# Shaping a nanobody against Cgi121

The surface of Cgi121 covered by this nanobody was a patch of helices, loops and a short stretch of strand, mixing hydrophobic side chains with polar and charged ones. The target is a subunit of the EKC/KEOPS complex of *Schizosaccharomyces pombe*.

Target sequence: MILPLFPETQVHVFVYENVSNCAAIHEQLISQNPIYDYAFLDAATILYKKQVYSAIIRALEDRRDEQMKTKTIHSEVILSLSPKTEISSAFRQFSMTKKSKNIVVVKIDSKLTEEEEFERLDKLVEGNRVEFSDEELQKLIDFKVLKKNYKLDPSTLENPLASILSSIALRGYS

Starting nanobody: QVQLVESGGGLVQAGGSLRLSCAASGRTFSDYTMAWFRRAPGKEREFVAAITWSGDSTFYTDSVKGRFTISRDHAKNTVSLQMNSLRPEDTAVYYCAAESYDFGHPSEYDYWGQGTRVTVSA

Backbone model:
Amino acid sequence: MILPLFPETQVHVFVYENVSNCAAIHEQLISQNPIYDYAFLDAATILYKKQVYSAIIRALEDRRDEQMKTKTIHSEVILSLSPKTEISSAFRQFSMTKKSKNIVVVKIDSKLTEEEEFERLDKLVEGNRVEFSDEELQKLIDFKVLKKNYKLDPSTLENPLASILSSIALRGYS
Amino acid sequence: QVQLVESGGGLVQAGGSLRLSCAASGRTFSDYTMAWFRRAPGKEREFVAAITWSGDSTFYTDSVKGRFTISRDHAKNTVSLQMNSLRPEDTAVYYCAAESYDFGHPSEYDYWGQGTRVTVSA
């Protein structure tokens, strides 16, 4: 997929449910295995496609402007989901963990078609691919986690998208 | 913020043992996965071992399994690497690193020590 603001950057997003090997993937990430160079997100933290795309766009803007705070574009996407600027907090809140059951996987700067990238990723992830859609994401979200991560109160829960996107866009002013 | 200081490097003969230590200070050390990396002359830095906050999960690169043991002491805020049956190929600068939170940083350790040199002579 190509974002209009970044026409030379190919991005792929995959959603897996019922993942049985998050602990094994976690081990590979800890060891910095380059085959696992993706952003692995806990799907319990993602309610909307626009949430993911806004984080991707923010990360790509920061890379373009030489304002990245992390060493890789994939780690920058994880940071960009957070309303805060601290790297450790963002990873604690949004990264896949060894206990995760459902994940969202982002690949930026892909040289492959979506199908080719999926064939690679499917060798790494033991789970069921589902569509990257608001309908599927809503089945996997944990609203308690979402509320905590973005500090949503009852007045914002009727339109949580606007609050979430504002948090991503306004990071650094909190 | 976490500050990391390595110690225990030195010269040792092949087949010998050495124990590296990494002292962590600052914010809560207990929330971090701790790791050792090494860089041999002319090579890229590579993963050696990691230990999660709980101490229940340890990870090792294949070339050191059965020879190296990572451990942590919560009371002293230290992580150690016991290196046994050392080989000349283990010669490197060893770096202590900390990753924010115990559950899967996909690609980034936040904090690094300055490194301690280990030389293994034939």

All structures were modeled, so every binding effect below is a prediction rather than a measurement. Each design was made from the best one so far, called the baseline. Target residues are labeled as such, and all others belong to the binder. Numbering is sequential along each chain and follows no antibody scheme.

## Design 1

Ser57Asp/His105Thr/Glu108Gln altered the binding loops CDR2 and CDR3. The starting nanobody had no reliable placement on the target, so the old contacts were unknown. The mutations left it a far stronger predicted binder and became the baseline.

Asp57 formed a salt bridge with target Lys98, Thr105 rested against target Ala39, His74 and Ser75, and Gln108 lay on target Lys71 and Thr72. Threonine may have fitted where histidine was too bulky, but no mutation was tested alone.

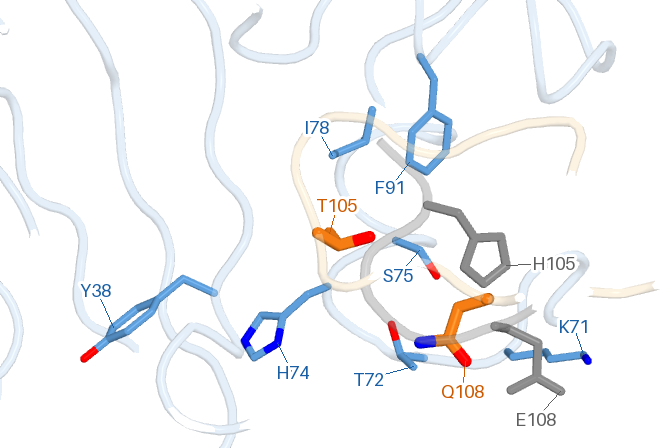
His105Thr and Glu108Gln near target Lys71, Thr72, His74 and Ser75, with the old binder laid onto the new pose (old side chains gray, new ones orange, target residues blue). In every panel, a dashed line is a polar contact in that particular model; the description keeps to bonds found in a majority of the models.

## Design 2

Trp53Pro/Asp57Ser/Gln108Glu removed a CDR2 tryptophan that lay on target Arg92, the salt bridge to target Lys98, and the glutamine beside target Lys71 and Thr72. Set against the baseline, its predicted binding was inferior.

Ser57 hydrogen-bonded to target Lys98 and Glu108 touched target Lys71, but Pro53 made no lasting contact. Thr33 and Ala50 also left target Ile30, suggesting that proline may have disturbed the neighboring structure.

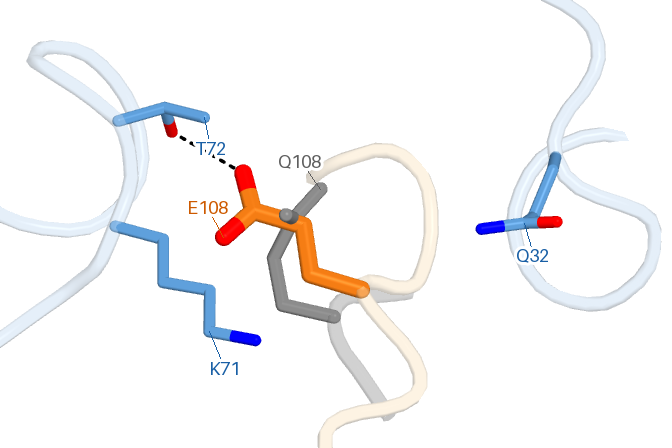
Gln108Glu beside target Gln32, Lys71 and Thr72.

## Design 3

Here Asp57Ser/Gly104Ser/Gln108Glu was examined, joining the same two reversions to a mutation of CDR3 Gly104, whose backbone hydrogen-bonded to that of target Phe40. Predicted binding was greatly diminished.

No dependable pose remained. Design 2 had kept one despite both reversions, so suspicion fell on Ser104: glycine fits spaces and backbone angles that other residues cannot.

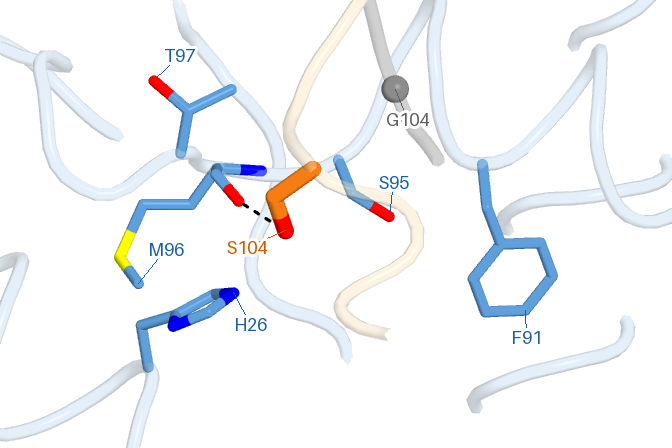
Gly104Ser near target Phe91, Ser95 and Met96, with the old binder laid onto the new pose.

## Design 4

Ala50Val/Asp57Ser/Gln108Glu combined those reversions with a larger residue at CDR2 position 50, where alanine touched target Ile30. For this variant, the predicted affinity declined steeply.

The binder could not be placed with confidence. Branched valine may have crowded a snug site, although the reversions could have contributed.

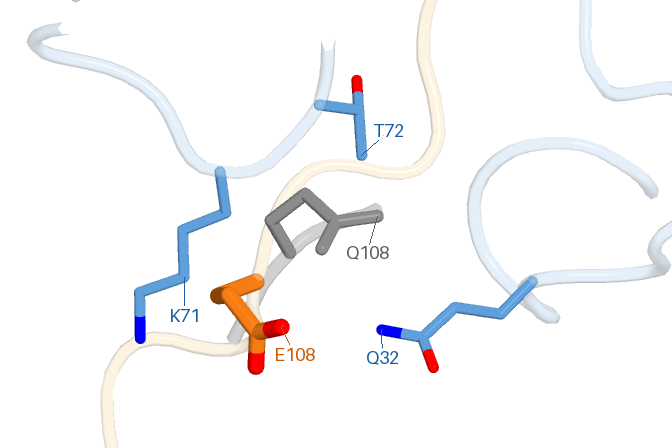
Gln108Glu with target Gln32, Lys71 and Thr72.

## Design 5

Asp57Ser/Phe59Trp/Gln108Glu repeated the reversions and enlarged CDR2 Phe59, which lay across target His26, Glu27 and Ile30. In a word, the prediction was worse, and by a wide margin.

Again the model found no convincing pose. The larger indole ring perhaps could not sit on this helix as phenylalanine had, though its effect was not isolated.

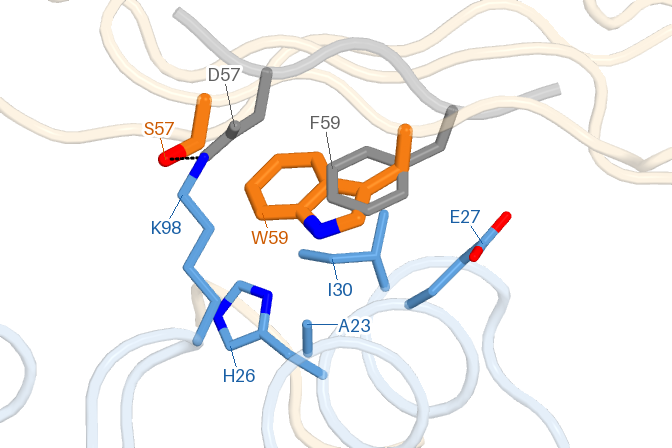
Phe59Trp and Asp57Ser near target His26, Glu27, Ile30 and Lys98.

## Design 6

Asp31Glu/Glu99Ala/Ser107Thr came next. In CDR1, Asp31 formed a salt bridge with target Arg92. In CDR3, Glu99 had no stable target partner, while Ser107 touched target Ile30 and bonded through its backbone to target Leu29 and Gln32. The mutations left a far stronger predicted binder, and all were carried forward.

Glu31 hydrogen-bonded to target Ser88. Thr107 kept the backbone bonds and added a side-chain bond to the backbone of target Leu29. Ala99 stayed out of contact, but losing a charge at the base of CDR3 may have helped the loop settle.

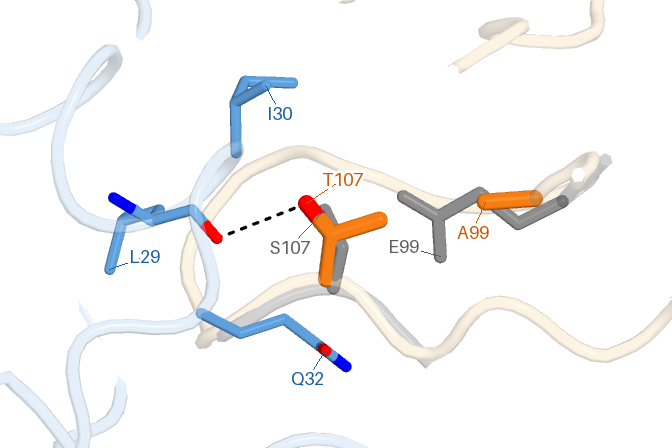
Ser107Thr and Glu99Ala with target Leu29, Ile30 and Gln32.

## Design 7

Ser30Glu/Gly55Asp/Asp57Ser added acids at CDR1 and CDR2 positions that lacked target contacts, and removed the acid paired with target Lys98. Compared with the baseline, its predicted binding was essentially indistinguishable, and it was not kept.

Asp55 took over the salt bridge, Ser57 hydrogen-bonded to the same lysine, and Glu30 found no partner. One CDR2 acid apparently stood in for another.

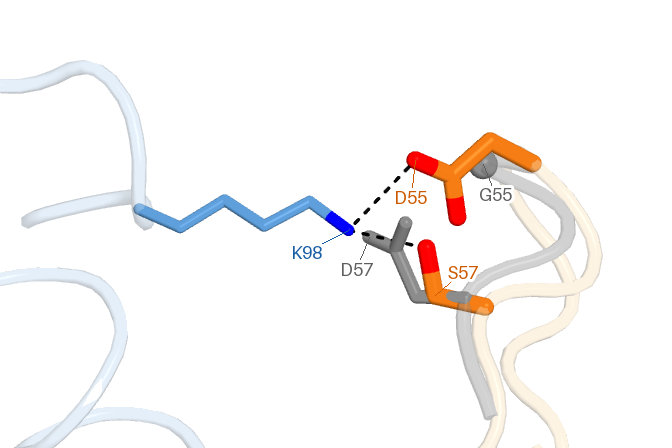
Asp57Ser and Gly55Asp around target Lys98.

## Design 8

Tyr101Val/Phe103Asn/Gly104Thr was examined in the middle of CDR3. Tyr101 had contacted target Thr70, Lys71, Ile87 and Phe91, Phe103 had lain on target His26 and Phe91, and Gly104 had bonded to target Phe40. Modeled binding was sharply diminished.

Val101 touched only target Ser88, Asn103 hydrogen-bonded to target Ser95 and Met96, and Thr104 met target Phe91 but lost the backbone pairing. These contacts probably could not replace the surface buried by the aromatic rings.

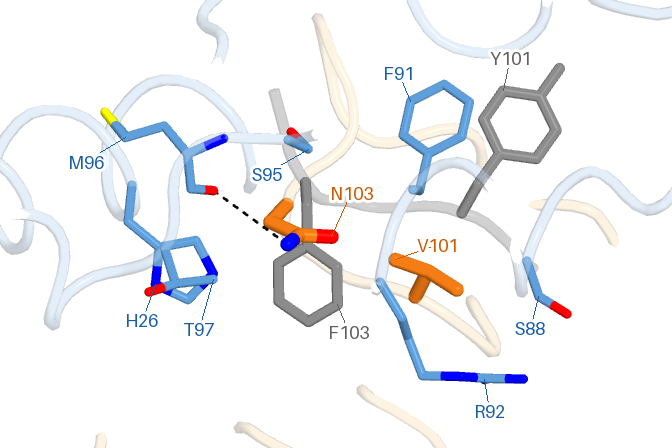
Phe103Asn and Tyr101Val near target His26, Ser88, Phe91 and Met96.

## Design 9

Tyr101Val/Thr105Tyr/Gln108Asp removed the same tyrosine, enlarged the threonine against target Ala39, His74 and Ser75, and shortened a glutamine that now only grazed target Gln32, Lys71 and Thr72. The predicted affinity declined severely.

No trustworthy pose emerged. Like the starting histidine, tyrosine may have been too large for position 105, and losing the ring at 101 could have compounded the damage.

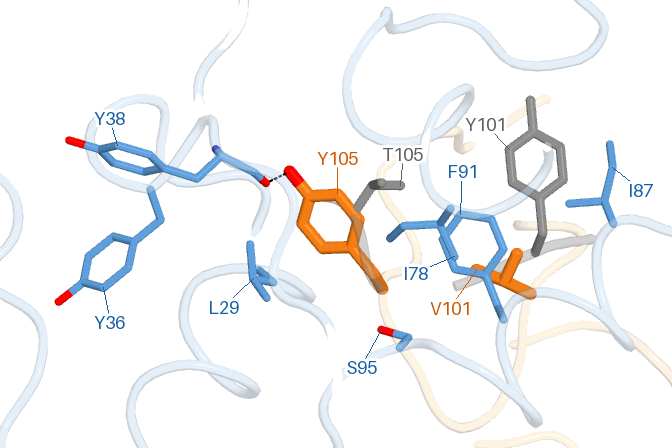
Thr105Tyr and Tyr101Val near target Tyr38, Ile78, Ile87 and Phe91, with the old binder laid onto the new pose.

## Design 10

Glu31Asp/Ala99Glu/Gln108Glu restored three starting residues. Glu31 had bonded to target Ser88, Ala99 had no target partner, and Gln108 made only glancing contacts. Summed up briefly, the prediction was much worse.

Glu108 gained hydrogen bonds to target Lys71 and Thr72, while neither Asp31 nor Glu99 held a contact. The contacts hardly explained so large a drop, and an unfavorable charge at 99 within the binder was one possibility.

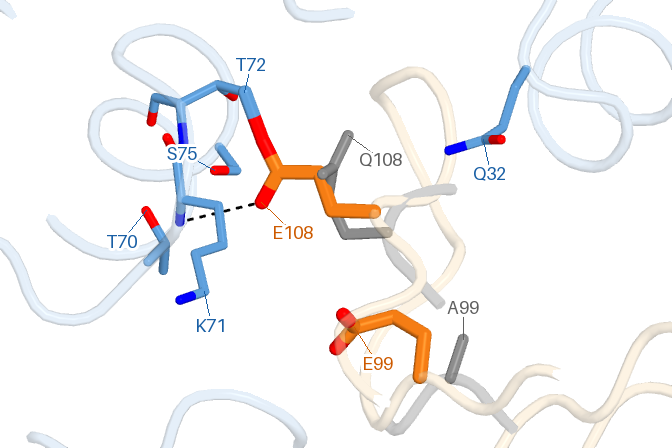
Gln108Glu and Ala99Glu with target Lys71, Thr72 and Ser75.

## Design 11

Arg27Phe/Glu31Asp/Ser54Glu/Ser100Pro/Gln108Glu spanned all three loops. Arg27 and Ser54 had no lasting target contacts, Glu31 bonded to target Ser88, Ser100 brushed that serine, and Gln108 remained loosely engaged. The mutations left a slightly stronger predicted binder, which became the baseline.

Asp31 and Glu54 formed salt bridges with target Arg92, Pro100 met target Ile87, and Glu108 lay on target Lys71 and Thr72. Phe27 made no contact. Charge pairing may have supplied the gain. Since Asp31 and Glu108 were tolerated here, Glu99 became the likelier culprit in design 10.

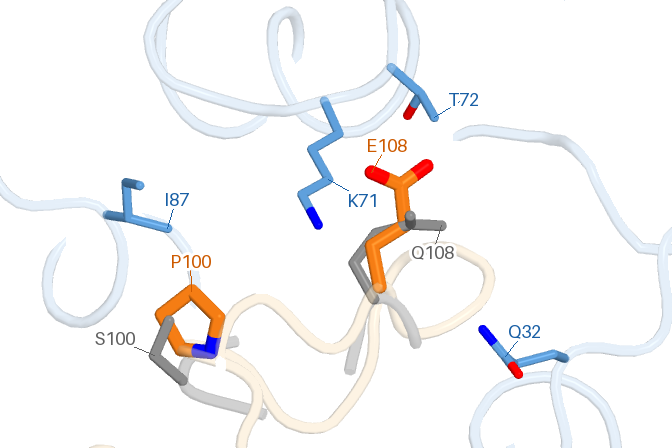
Gln108Glu and Ser100Pro near target Lys71, Thr72 and Ile87.

## Design 12

Ala99His/Pro100Ser replaced the noncontacting alanine and the proline resting on target Ile87. Set against the baseline, its computed binding was far inferior.

His99 did not engage the target, Ser100 skimmed target Ser88, and Asp102 lost its backbone hydrogen bond to target His26. A bulky residue at 99 may have displaced CDR3, though the loss of proline could also have mattered.

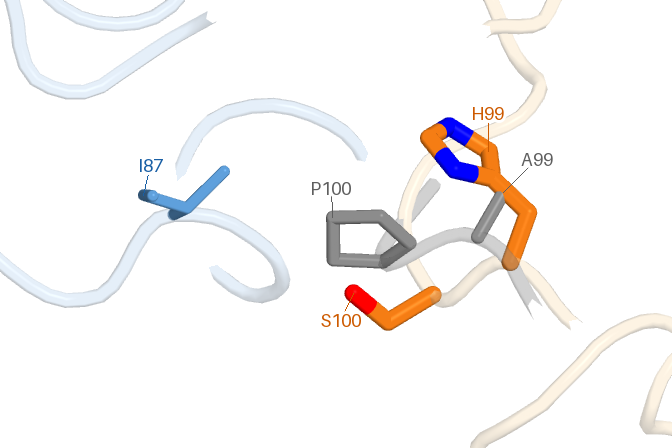
Pro100Ser and Ala99His with target Ile87.

## Design 13

Here Thr33Ile was examined alone, at a CDR1 position that leaned on target Ile30. Predicted binding was diminished by it.

Although more hydrophobic, Ile33 scarcely reached target Ile30. Salt bridges from Asp31 to target Arg92 and from Lys65 to target Glu27 disappeared, and Asp31 approached the like-charged target Glu86. The larger side chain probably shifted how the binder sat.

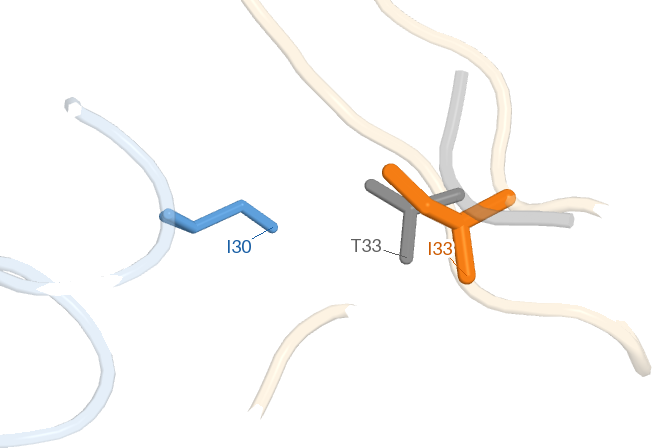
Thr33Ile beside target Ile30.

## Design 14

Thr33Pro/Pro100Ser changed the residues touching target Ile30 and Ile87, respectively. For this variant, the expected affinity declined greatly.

Both contacts became marginal. Proline lacks a backbone amide hydrogen and may have distorted the end of CDR1. Together with design 13, this suggested that threonine suited position 33 particularly well.

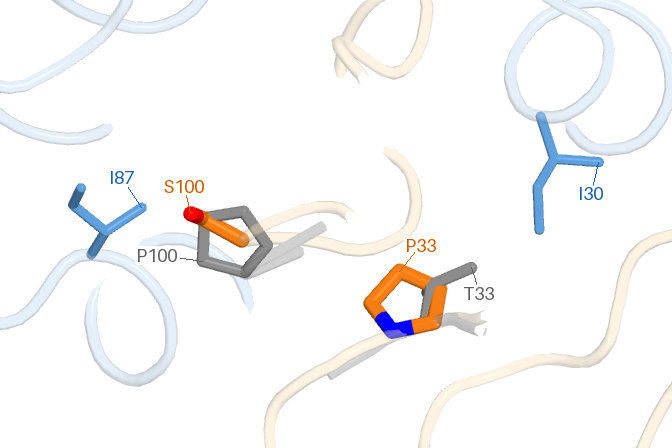
Pro100Ser and Thr33Pro with target Ile30 and Ile87.

## Design 15

Trp53Tyr/Pro100Ser exchanged the tryptophan now lying on target Ser88, Phe91 and Arg92, along with the proline on target Ile87. In a word, the prediction was better, and both mutations entered the baseline.

Tyr53 rested on target Arg92, which lost its salt bridge to Asp31 but hydrogen-bonded to the backbones of Asp31 and Ser100. The smaller ring may have let that arginine settle differently. Ser100 was evidently acceptable here, pointing to His99 and Pro33 as the earlier liabilities.

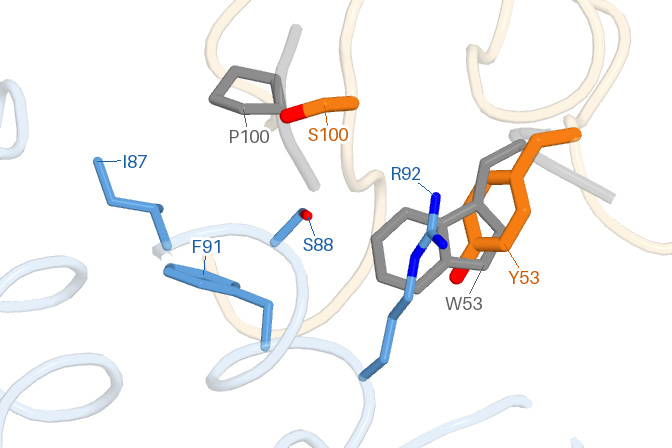
Trp53Tyr and Pro100Ser near target Ile87, Ser88, Phe91 and Arg92.

## Design 16

Tyr53Trp/Phe103Trp enlarged the ring on target Arg92 and the ring against target His26, Met96, Thr97 and Lys98. It left an about equally good predicted binder, so the baseline stood.

Trp103 kept those contacts and also reached target Cys22. Trp53 had no steady partner, and the backbone bonds to target Arg92 vanished. A gain at one site may have offset a loss at the other.

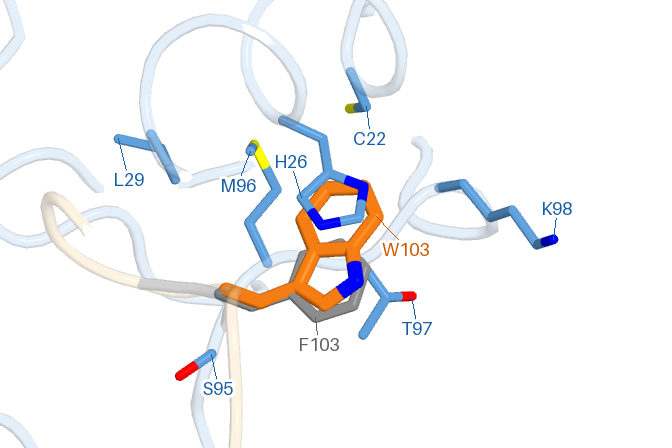
Phe103Trp among target Cys22, His26, Met96, Thr97 and Lys98.

## Design 17

Thr107Val swapped a methyl group for the hydroxyl that bonded to the backbone of target Leu29. Against the baseline, predicted binding was about the same, and the design was set aside.

Val107 preserved the backbone bonds to target Leu29 and Gln32 and nestled against target Leu29 and Ile30. Hydrophobic contact seemed to compensate for the lost hydrogen bond.

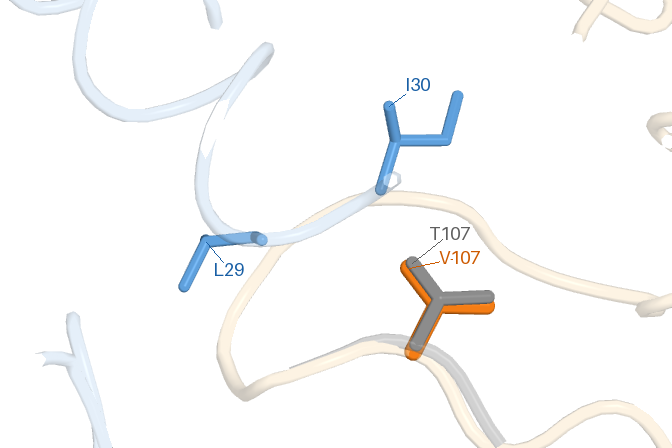
Thr107Val beside target Leu29 and Ile30.

## Design 18

Here Tyr101Trp/Thr107Val was examined, pairing that same swap with a larger ring where tyrosine touched target Ile87, Ser88 and Phe91. Predicted binding was enhanced, and both mutations were kept.

Val107 made the same contacts as in design 17, while Trp101 lay on target Phe91 alone. Because valine by itself had been neutral, tryptophan probably supplied the gain, alone or in concert with it. A better fit between aromatic rings was plausible, although the contacts did not establish it.

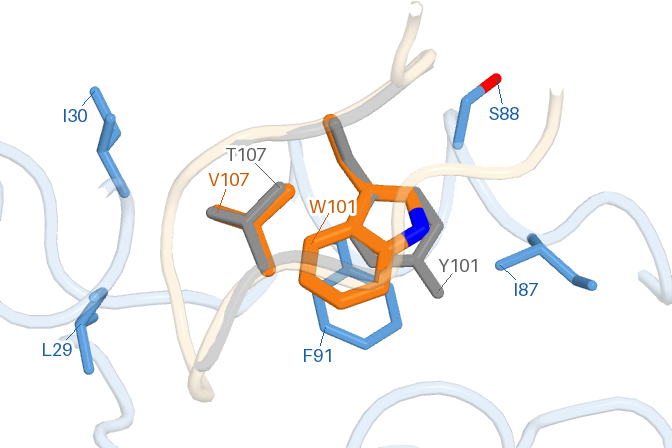
Thr107Val and Tyr101Trp with target Leu29, Ile30 and Phe91.

## What the target wanted

Design 18 was the best overall, with a confidently modeled interface and far better predicted binding than the start. It carried Arg27Phe/Trp53Tyr/Ser54Glu/Ser57Asp/Glu99Ala/Tyr101Trp/His105Thr/Ser107Val.

Final nanobody: QVQLVESGGGLVQAGGSLRLSCAASGFTFSDYTMAWFRRAPGKEREFVAAITYEGDDTFYTDSVKGRFTISRDHAKNTVSLQMNSLRPEDTAVYYCAAASWDFGTPVEYDYWGQGTRVTVSA

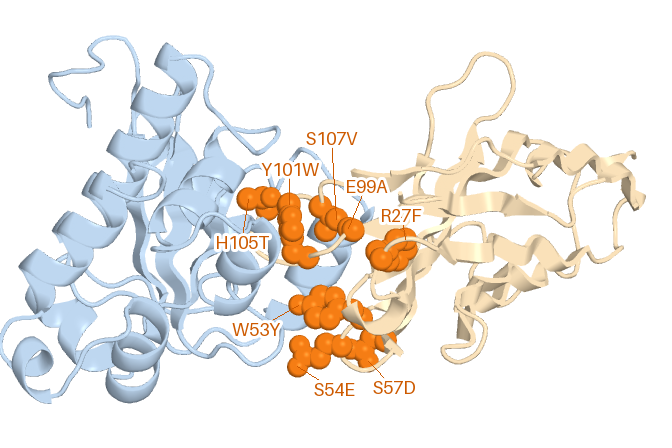
The final complex, with the target pale blue, the binder pale orange and side chains that differ from the start as orange spheres.

The predictions favored an interface carried by CDR3, with aromatic rings at 101, against target Phe91, and at 103, between target His26 and the target loop from Met96 to Lys98. They favored glycine at 104 for backbone pairing with target Phe40, a compact threonine at 105, and threonine or valine at 107. Glutamate or glutamine served at 108.

Phe47, Phe59, Asp102, Pro106 and Val107 covered the target helix bearing His26, Leu29 and Ile30. Elsewhere, the favored designs placed a CDR2 acid by target Lys98 and Tyr53 on target Arg92, and kept a small alanine at 99 even though it made no steady target contact.

The predictions argued against isoleucine or proline at 33, glutamate or histidine at 99, large rings at 105, and removing the CDR3 aromatics. Proline at 53 and larger residues at 50, 59 or 104 also looked unfavorable. Of these warnings, only the one against Thr33Ile rested on a mutation tested alone.